Engineer: What is the target, and how does the starting design sit on it?

The target sequence is: MANRPPENWRAWMAQVARDVEAGILGPECADAAEMYSDSFLRATDSALEAFEEEMRGLTSPSDDEVFGTVERVVLALNAVDEDPGHDGAGYCTDEREQLCEYIDLTLGEHGVDVAALAARRGINRAEITDAWRDW

The starting antibody Fv is: VH: EVQLVESGGGLVQPGGSLRLSCAASGFTMDFDVMNWVRQAPGKGLEWVGQIFSEIDDYTTHYAESVKGRFTISRDDSKNSLYLQMNSLKTEDTAVYYCARRFMSLRSLIAYWGQGTTVTVSS VL: DIVMTQTPLSLSVTPGQPASISCKSSQSLLERKLYTYLNWVLQKPGQSPQRLIYEVSNLFSGVPDRFSGSGSGTDFTLKISRVEAEDVGVYYCMQTYKYLTFGQGTKLEIK

Structure prediction before any mutation:
């Protein structure tokens, strides 16, 4: 099972902090080790965990049921992205790509043929989140 | 001390192949997006391509000028980056640099290698 | 593809005088309101590129404070308040928003 993106972001921040302490990176990089606030990471984890739990509860879901789970997680992530309580953290291109890939992988891990799902809806596989995503 | 050291450059005929290596030391590249950048004699810098880390399934991207001919790979256990160049053309003549990109610095290029020279000529 | 355009392509400066280099991108480098993907690198004669400025205006460690960067959106400027002999080389703006694209380079010389 792939790591949730916030787990990877935590590991990456820890590596930056070690590199700064070791003198590998200059002190100008120190802020990057705190780029994602803990509240932002926890809220992202919670949205993804809820999505995973929802997928575990589905048995032979219809296309509409699958897209319903995608809508719900994307709207939850919109709320995380918009929340001013996360010290200005938000989703840019790198975070977007990892989150969208994670959603795709999670669907596939629960037996959804994502390519076929997208084709039946007349969209590109990479667009399965686009209808709801504000980030 | 952080180093990126490229090797494997040399003289090759058009249509030939060459494999470049970039050895990283002083850091582990496990989380980094690694890049190849080239510079033809007397010209500016040109991006060649990149490879993501294991987190993103080692996804690669290439400049249009090299797509289909060049392949980027990495071996994190050896802390090394590779560029396989096939069907070489005279316009591929350049100094090739590897470069380290940090994810949370929004694609910041923080370290550059010393370069290795590839000459493609008859 | 994001095109980066630098002006001037060559600059000859008397030591101690200021220098200014313009960089324009074909599209905004600001992603949302979070980050502007504009950096500057310097390539001294016979050397590999070296980092200079990230996110428009932030100096890397070891870069003298006579260097400064400014700009927003699509228009960016690198300034050197007092050019010294060690500043000779080619200056590139570089975008990292989508892959990497470089300006053509500005060669700085001492006259």
């Amino acid at each position: 099972m792939a790591n949730r993106p916030p787990e990877n972001w935590r590991a990456w921040m820890a590596q930056v902090a070690r590199d700064v302490e070791a003198g590998i990176l200059g002190p100008e990089c120190a802020d990057a080790a705190e780029m994602y606030s803990d509240s932002f990471l926890r809220a992202t984890d919670s949205a993804l965990e809820a999505f995973e739990e929802e997928m575990r509860g589905l048995t032979s879901p219809s296309d509409d049921e699958v897209f319903g789970t995608v809508e719900r997680v994307v709207l939850a992530l919109n709320a995380v992205d918009e929340d001013p309580g996360h010290d200005g953290a938000g989703y840019c291109t790198d975070e977007r790509e990892q989150l969208c890939e994670y959603i795709d992988l999670t669907l596939g891990e629960h037996g959804v043929d994502v390519a076929a799902l997208a084709a039946r809806r007349g969209i590109n596989r990479a667009e399965i989140t686009d209808a709801w995503r504000d980030w | 001390e952080v180093q990126l050291v490229e090797s494997g450059g040399g003289l090759v005929q058009p249509g030939g192949s060459l494999r470049l290596s970039c050895a990283a030391s002083g850091f582990t590249m496990d989380f980094d997006v690694m890049n190849w950048v080239r510079q033809a004699p007397g010209k500016g810098l040109e991006w060649v391509g990149q490879i993501f880390s294991e987190i993103d399934d080692y996804t690669t991207h290439y400049a249009e000028s090299v797509k289909g001919r060049f392949t980027i790979s990495r071996d994190d256990s050896k802390n090394s980056l590779y560029l396989q160049m096939n069907s070489l053309k005279t316009e591929d003549t350049a100094v090739y640099y590897c470069a380290r990109r940090f994810m949370s610095l929004r694609s910041l290029i923080a370290y550059w290698g010393q370069g290795t020279t590839v000459t493609v000529s008859s | 593809d994001i095109v980066m355009t630098q002006t001037p392509l060559s600059l000859s400066v008397t030591p101690g005088q200021p220098a200014s280099i313009s960089c324009k991108s074909s599209q905004s480098l600001l992603e949302r309101k979070l980050y502007t993907y504009l950096n500057w690198v310097l390539q001294k004669p016979g050397q590999s590129p070296q980092r200079l400025i990230y996110e428009v205006s932030n100096l890397f460690s070891g870069v003298p404070d006579r260097f400064s960067g400014s700009g927003s959106g699509t228009d960016f400027t690198l300034k050197i308040s007092r050019v010294e002999a060690e500043d000779v080389g080619v200056y590139y703006c570089m975008q990292t928003y989508k892959y990497l694209t470089f300006g053509q380079g500005t060669k700085l010389e001492i006259k």

Analyst: The target is an Actinomycetes protein containing a putative MazG NTP pyrophosphohydrolase catalytic core domain. All structures and outcomes here are computed, with no measurements behind them. Numbering runs sequentially along each chain.

Heavy CDR-H3 lies across target W12 and L25 and reaches the acidic D94 and E95. Light CDR-L1 holds the stretch around target C92, while light CDR-L2 and nearby framework surround target E28.

Engineer: What does M to G at heavy position 103 do?

Analyst: Predicted affinity decreases. This CDR-H3 methionine rests against target W12 and D94, and the glycine variant has no reliable pose. Losing the side chain probably removes packing and loosens the loop.

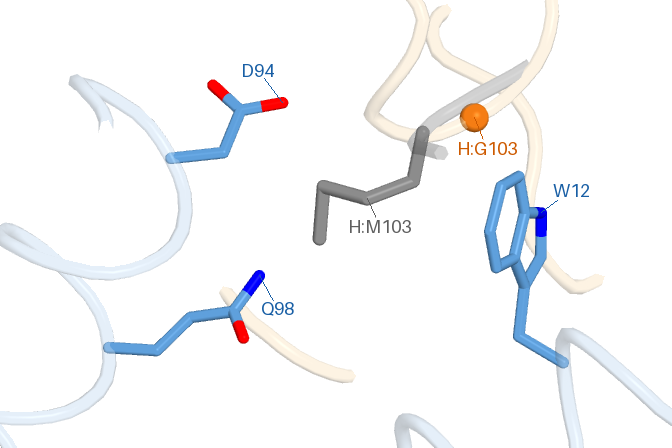
Heavy M to G at position 103 near target W12, D94 and Q98, with the old side chain gray, the new residue orange and the target blue. Only one of the repeated predictions is pictured each time, with dashes for its possible hydrogen bonds; the text goes by what most predictions agree on, which may be fewer bonds.

Engineer: And R to N at heavy position 100?

Analyst: The mutation is predicted to be neutral, so the start remains the working design. Arginine in CDR-H3 forms a salt bridge with target D19, whereas asparagine makes no lasting contact, and heavy M103 also loses target D94. That bridge appears dispensable.

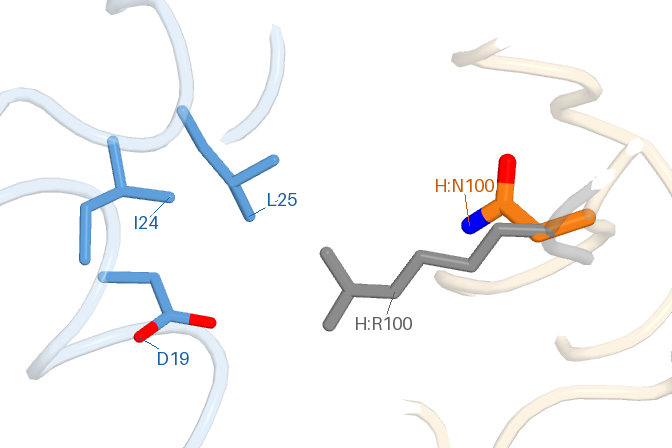
Heavy R to N at position 100, with target D19, I24 and L25.

Engineer: How about R to L at light position 32?

Analyst: This variant is predicted to bind more weakly. The CDR-L1 arginine pairs with target D81, hydrogen bonds to the Y91 backbone and leans on W135. Leucine cannot supply those polar interactions, a plausible cost, although its own placement is uncertain.

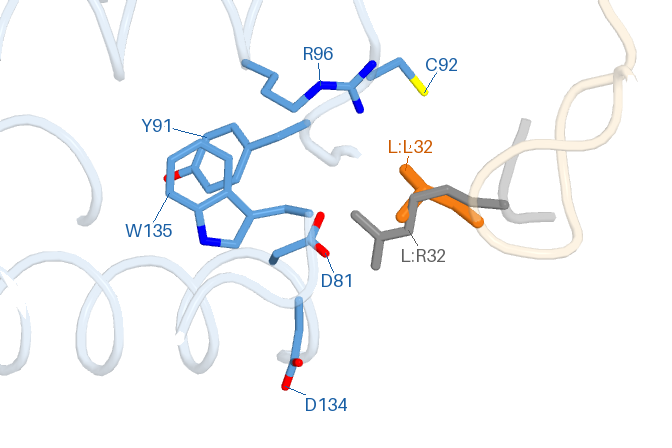
Light R to L at position 32, with target D81, Y91 and W135.

Engineer: What follows from F to L at heavy position 102?

Analyst: Predicted affinity is higher, and this becomes the working design. Both side chains meet target L25 from CDR-H3, while heavy R106 loses its contact with target M35. The smaller leucine may fit more comfortably, but the contacts do not explain the gain.

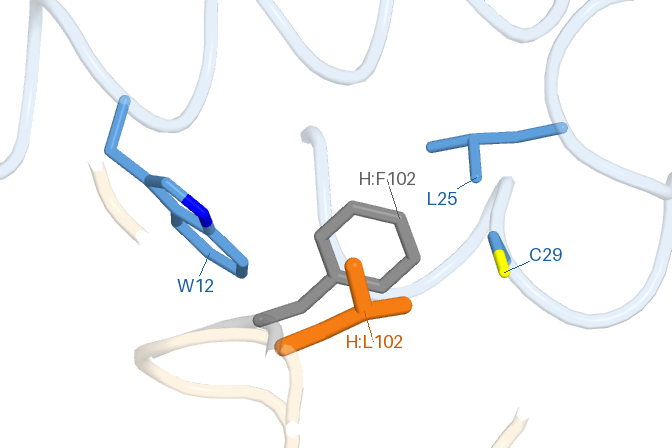
Heavy F to L at position 102, with target W12, L25 and C29.

Engineer: What about R to S at heavy position 100?

Analyst: Predicted affinity is essentially unchanged, so arginine stays. In the working design it only grazes target L25. Serine has no persistent partner, and heavy R106 regains target M35. Again, this position seems to contribute little.

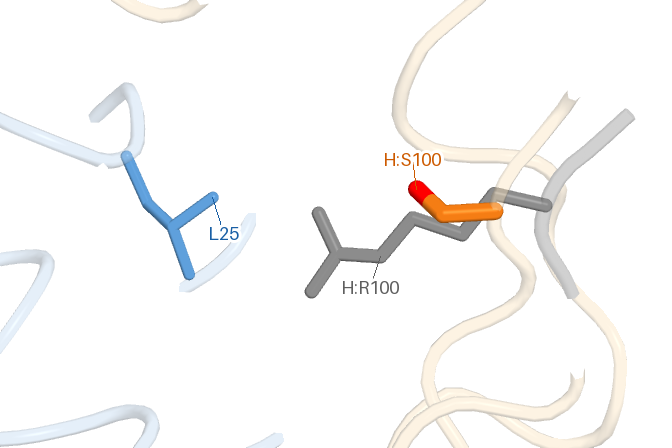
Heavy R to S at position 100, with target L25.

Engineer: And S to K at heavy position 104?

Analyst: It is predicted to destabilize the complex. The CDR-H3 serine sits against target W12 and hydrogen bonds to Y36, while lysine merely brushes W12. Heavy D56 gains a hydrogen bond to target Q98, but heavy R106 loses its bridge to target E95, and light L34 leaves target G90 and C92. A long, charged side chain may suit this aromatic spot poorly.

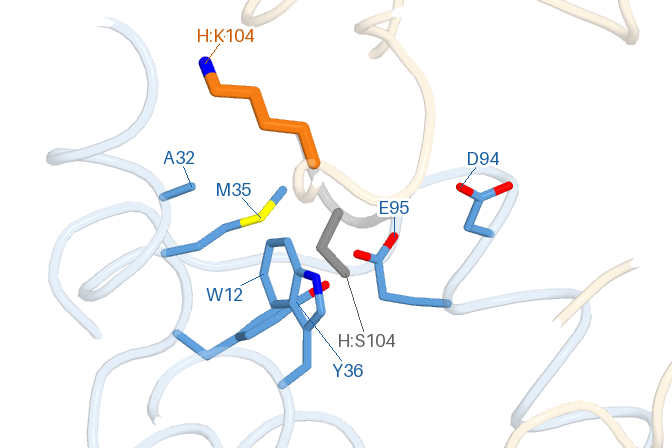
Heavy S to K at position 104, with target W12, Y36 and E95.

Engineer: This round combines L to W at heavy position 105 with R to I at light position 32. What happens?

Analyst: The pair is predicted to be neutral and is not kept. In CDR-H3, tryptophan trades target W12 and A32 for M35, while the light isoleucine gives up target D81 and W135. Heavy R106 loses target E95, and light E31 loses its hydrogen bonds to target T93. New bonds from light K33 to target D81 and light Y97 to target T93 may compensate, but the two mutations' effects cannot be separated.

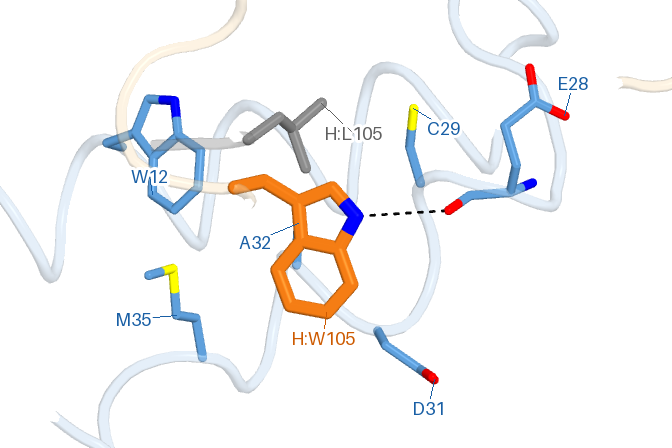
Heavy L to W at position 105, with target W12, A32 and M35.

Engineer: How does F to K at heavy position 52 fare?

Analyst: Predicted affinity increases, and lysine joins the working design. The CDR-H2 phenylalanine has no stable contact, whereas lysine forms a salt bridge with target E97. Heavy R106 also recovers target M35. Matching a charge on this acidic helix is the likely benefit.

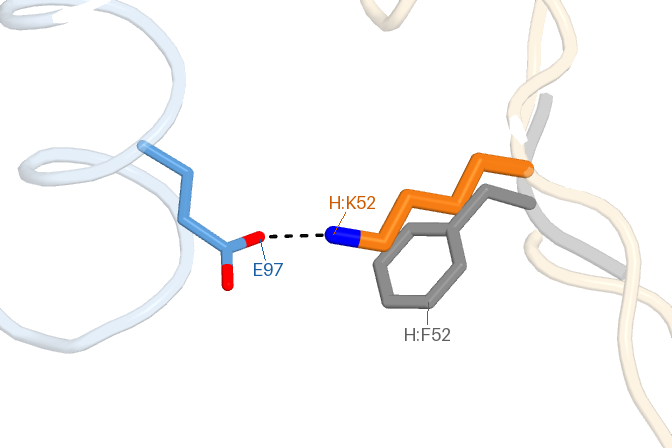
Heavy F to K at position 52, with target E97.

Engineer: What about F to I at heavy position 31 with K to N at heavy position 52?

Analyst: Together they are predicted to be deleterious. In CDR-H1, isoleucine keeps target W12 and Q15 but loses A11, and asparagine gives up the bridge to target E97. Either loss could matter.

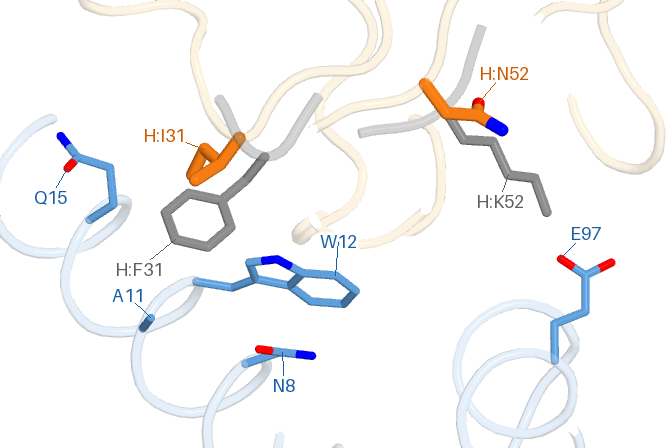
Heavy F to I at position 31 and K to N at position 52, with target A11, W12, Q15 and E97.

Engineer: And L to P at heavy position 102 with E to R at light position 31?

Analyst: Predicted affinity is far lower, and no trustworthy pose emerges. The leucine touches target L25, while the CDR-L1 glutamate hydrogen bonds to target T93 and pairs with R96. Arginine could repel target R96 and proline could distort CDR-H3, but neither is tested alone.

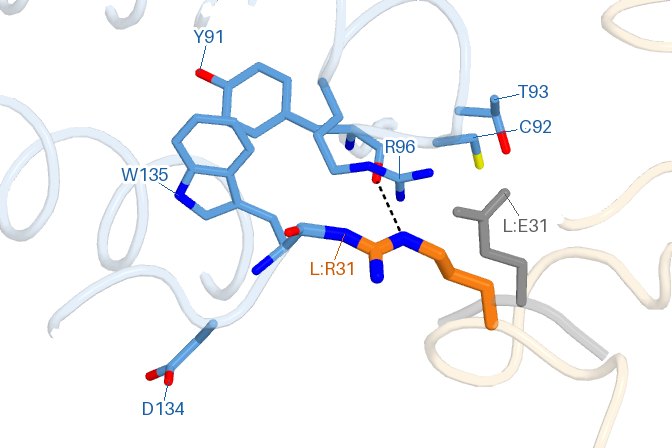
Light E to R at position 31, with target C92, T93 and R96.

Engineer: What does D to K at heavy position 56 do?

Analyst: The variant is predicted to bind much more weakly. The CDR-H2 aspartate lies near the similarly charged target E101, and lysine instead bridges to target D94, which looks favorable. Heavy I55 loses target Q98, but the contacts hardly explain so large a drop.

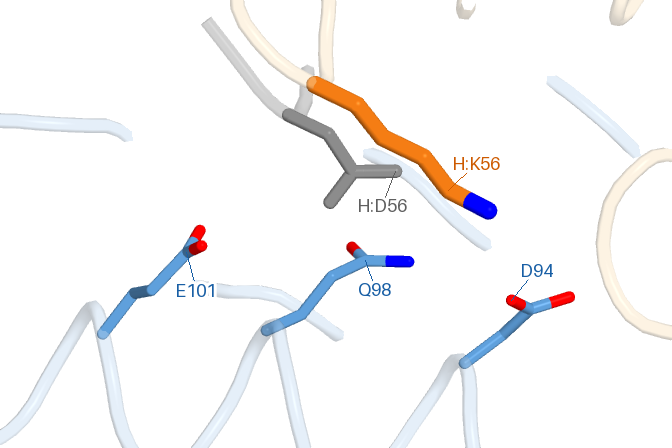
Heavy D to K at position 56, with target D94, Q98 and E101.

Engineer: And D to Y at the same position?

Analyst: Predicted affinity is lower, so aspartate stays. Tyrosine lies against target Q98 and hydrogen bonds to it, while heavy I55 again loses that residue. Both larger replacements may disturb how the loop sits.

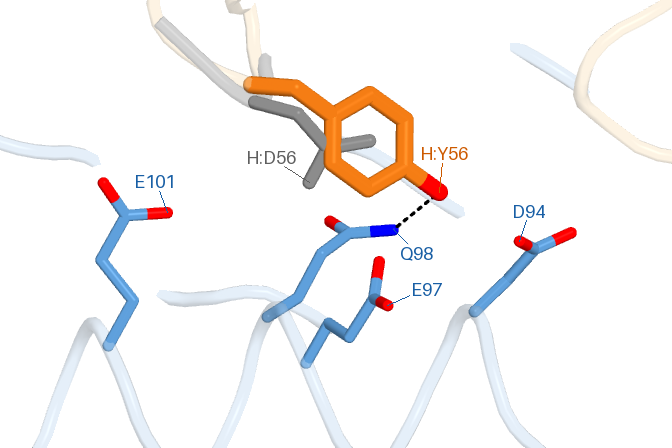
Heavy D to Y at position 56, with target Q98 and E101.

Engineer: How about M to R at heavy position 103?

Analyst: Predicted affinity stays about level, and methionine remains. Arginine keeps target W12 and adds a hydrogen bond to Y36 and a bridge to E95. Elsewhere, light R32 and Y35 gain target C92, but contacts with target M35, G90 and W135 disappear. Given the glycine result, a side chain long enough to cover target W12 seems to be what matters.

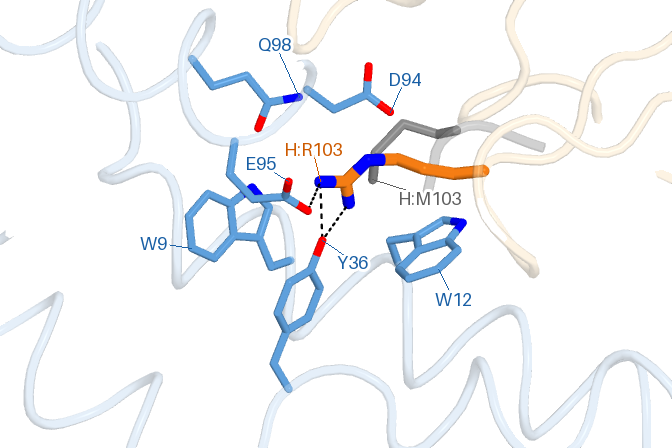
Heavy M to R at position 103, with target W12, Y36 and E95.

Engineer: What comes of F to Y at light position 60?

Analyst: It is predicted to be beneficial and is carried forward. Both CDR-L2 rings rest on target E28. The hydroxyl may suit these polar surroundings, though no new contact accounts for the gain.

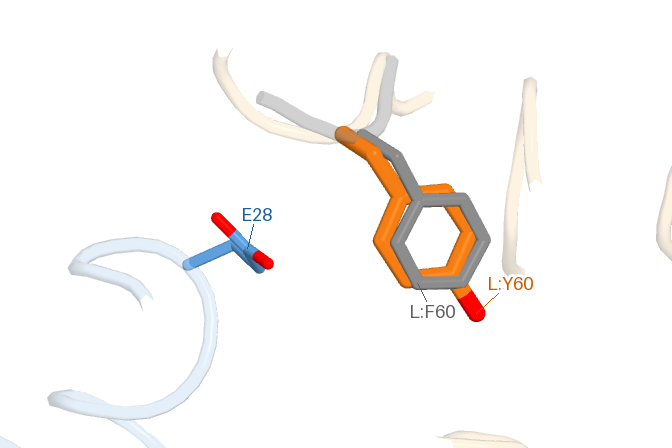
Light F to Y at position 60, with target E28.

Engineer: And D to S at heavy position 57 with S to Q at heavy position 104?

Analyst: This variant is predicted to bind far more tightly, and both mutations are kept. In CDR-H2, serine replaces a like-charge encounter with target E101 by a hydrogen bond. Glutamine keeps target W12, exchanges M35 for W9, and hydrogen bonds to Y36 and Q98, perhaps because it offers reach without lysine's charge.

Heavy R101 gains a bridge to target D94, and heavy L102 reaches target C29. Heavy R106 trades target C92 and E95 for T93, and light L34 also loses target C92. Neither mutation can take the credit alone.

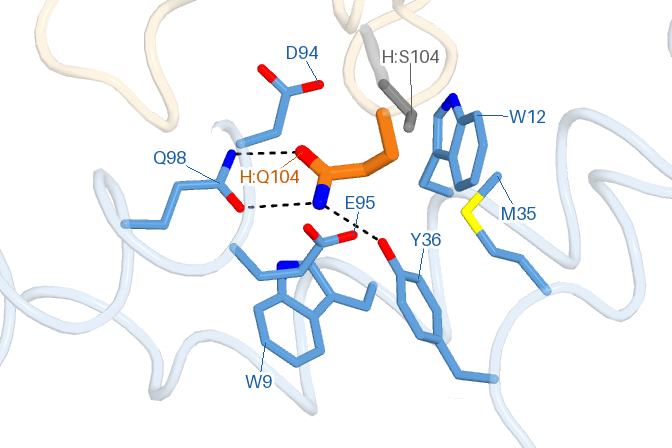
Heavy S to Q at position 104, with target W9, W12, Y36 and Q98.

Engineer: Which design comes out best overall?

Analyst: The one carrying heavy K52, S57, L102 and Q104 with light Y60. Its predicted affinity is far higher than the start's, and its interface is modelled with confidence.

Its sequence is: VH: EVQLVESGGGLVQPGGSLRLSCAASGFTMDFDVMNWVRQAPGKGLEWVGQIKSEIDSYTTHYAESVKGRFTISRDDSKNSLYLQMNSLKTEDTAVYYCARRLMQLRSLIAYWGQGTTVTVSS VL: DIVMTQTPLSLSVTPGQPASISCKSSQSLLERKLYTYLNWVLQKPGQSPQRLIYEVSNLYSGVPDRFSGSGSGTDFTLKISRVEAEDVGVYYCMQTYKYLTFGQGTKLEIK

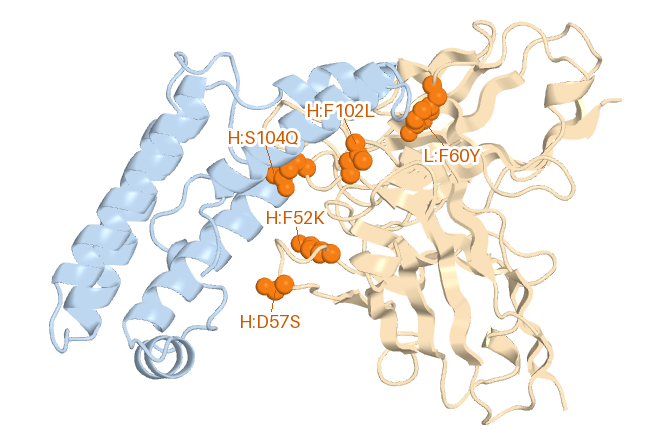
The final complex, with the target pale blue, the binder pale orange and side chains that differ from the start as orange spheres.

Engineer: So what does this target want from a binder?

Analyst: The predictions favor covering target W12 with heavy F31, a long side chain at heavy 103 and an uncharged polar one at heavy 104, with leucine at heavy 102 against target L25. Along the acidic helix, they favor heavy K52 facing target E97 and, at least alongside heavy Q104, heavy S57 facing target E101. On the light chain, they favor keeping E31 and R32 opposite target R96 and D81, and tyrosine at 60 against target E28. Heavy 100 tolerates smaller polar residues.

They argue against glycine at heavy 103, lysine at heavy 104, bulky replacements at heavy 56, leucine at light 32, and heavy P102 combined with light R31. Although the site is acidic, an added positive charge raises predicted affinity only where it fits.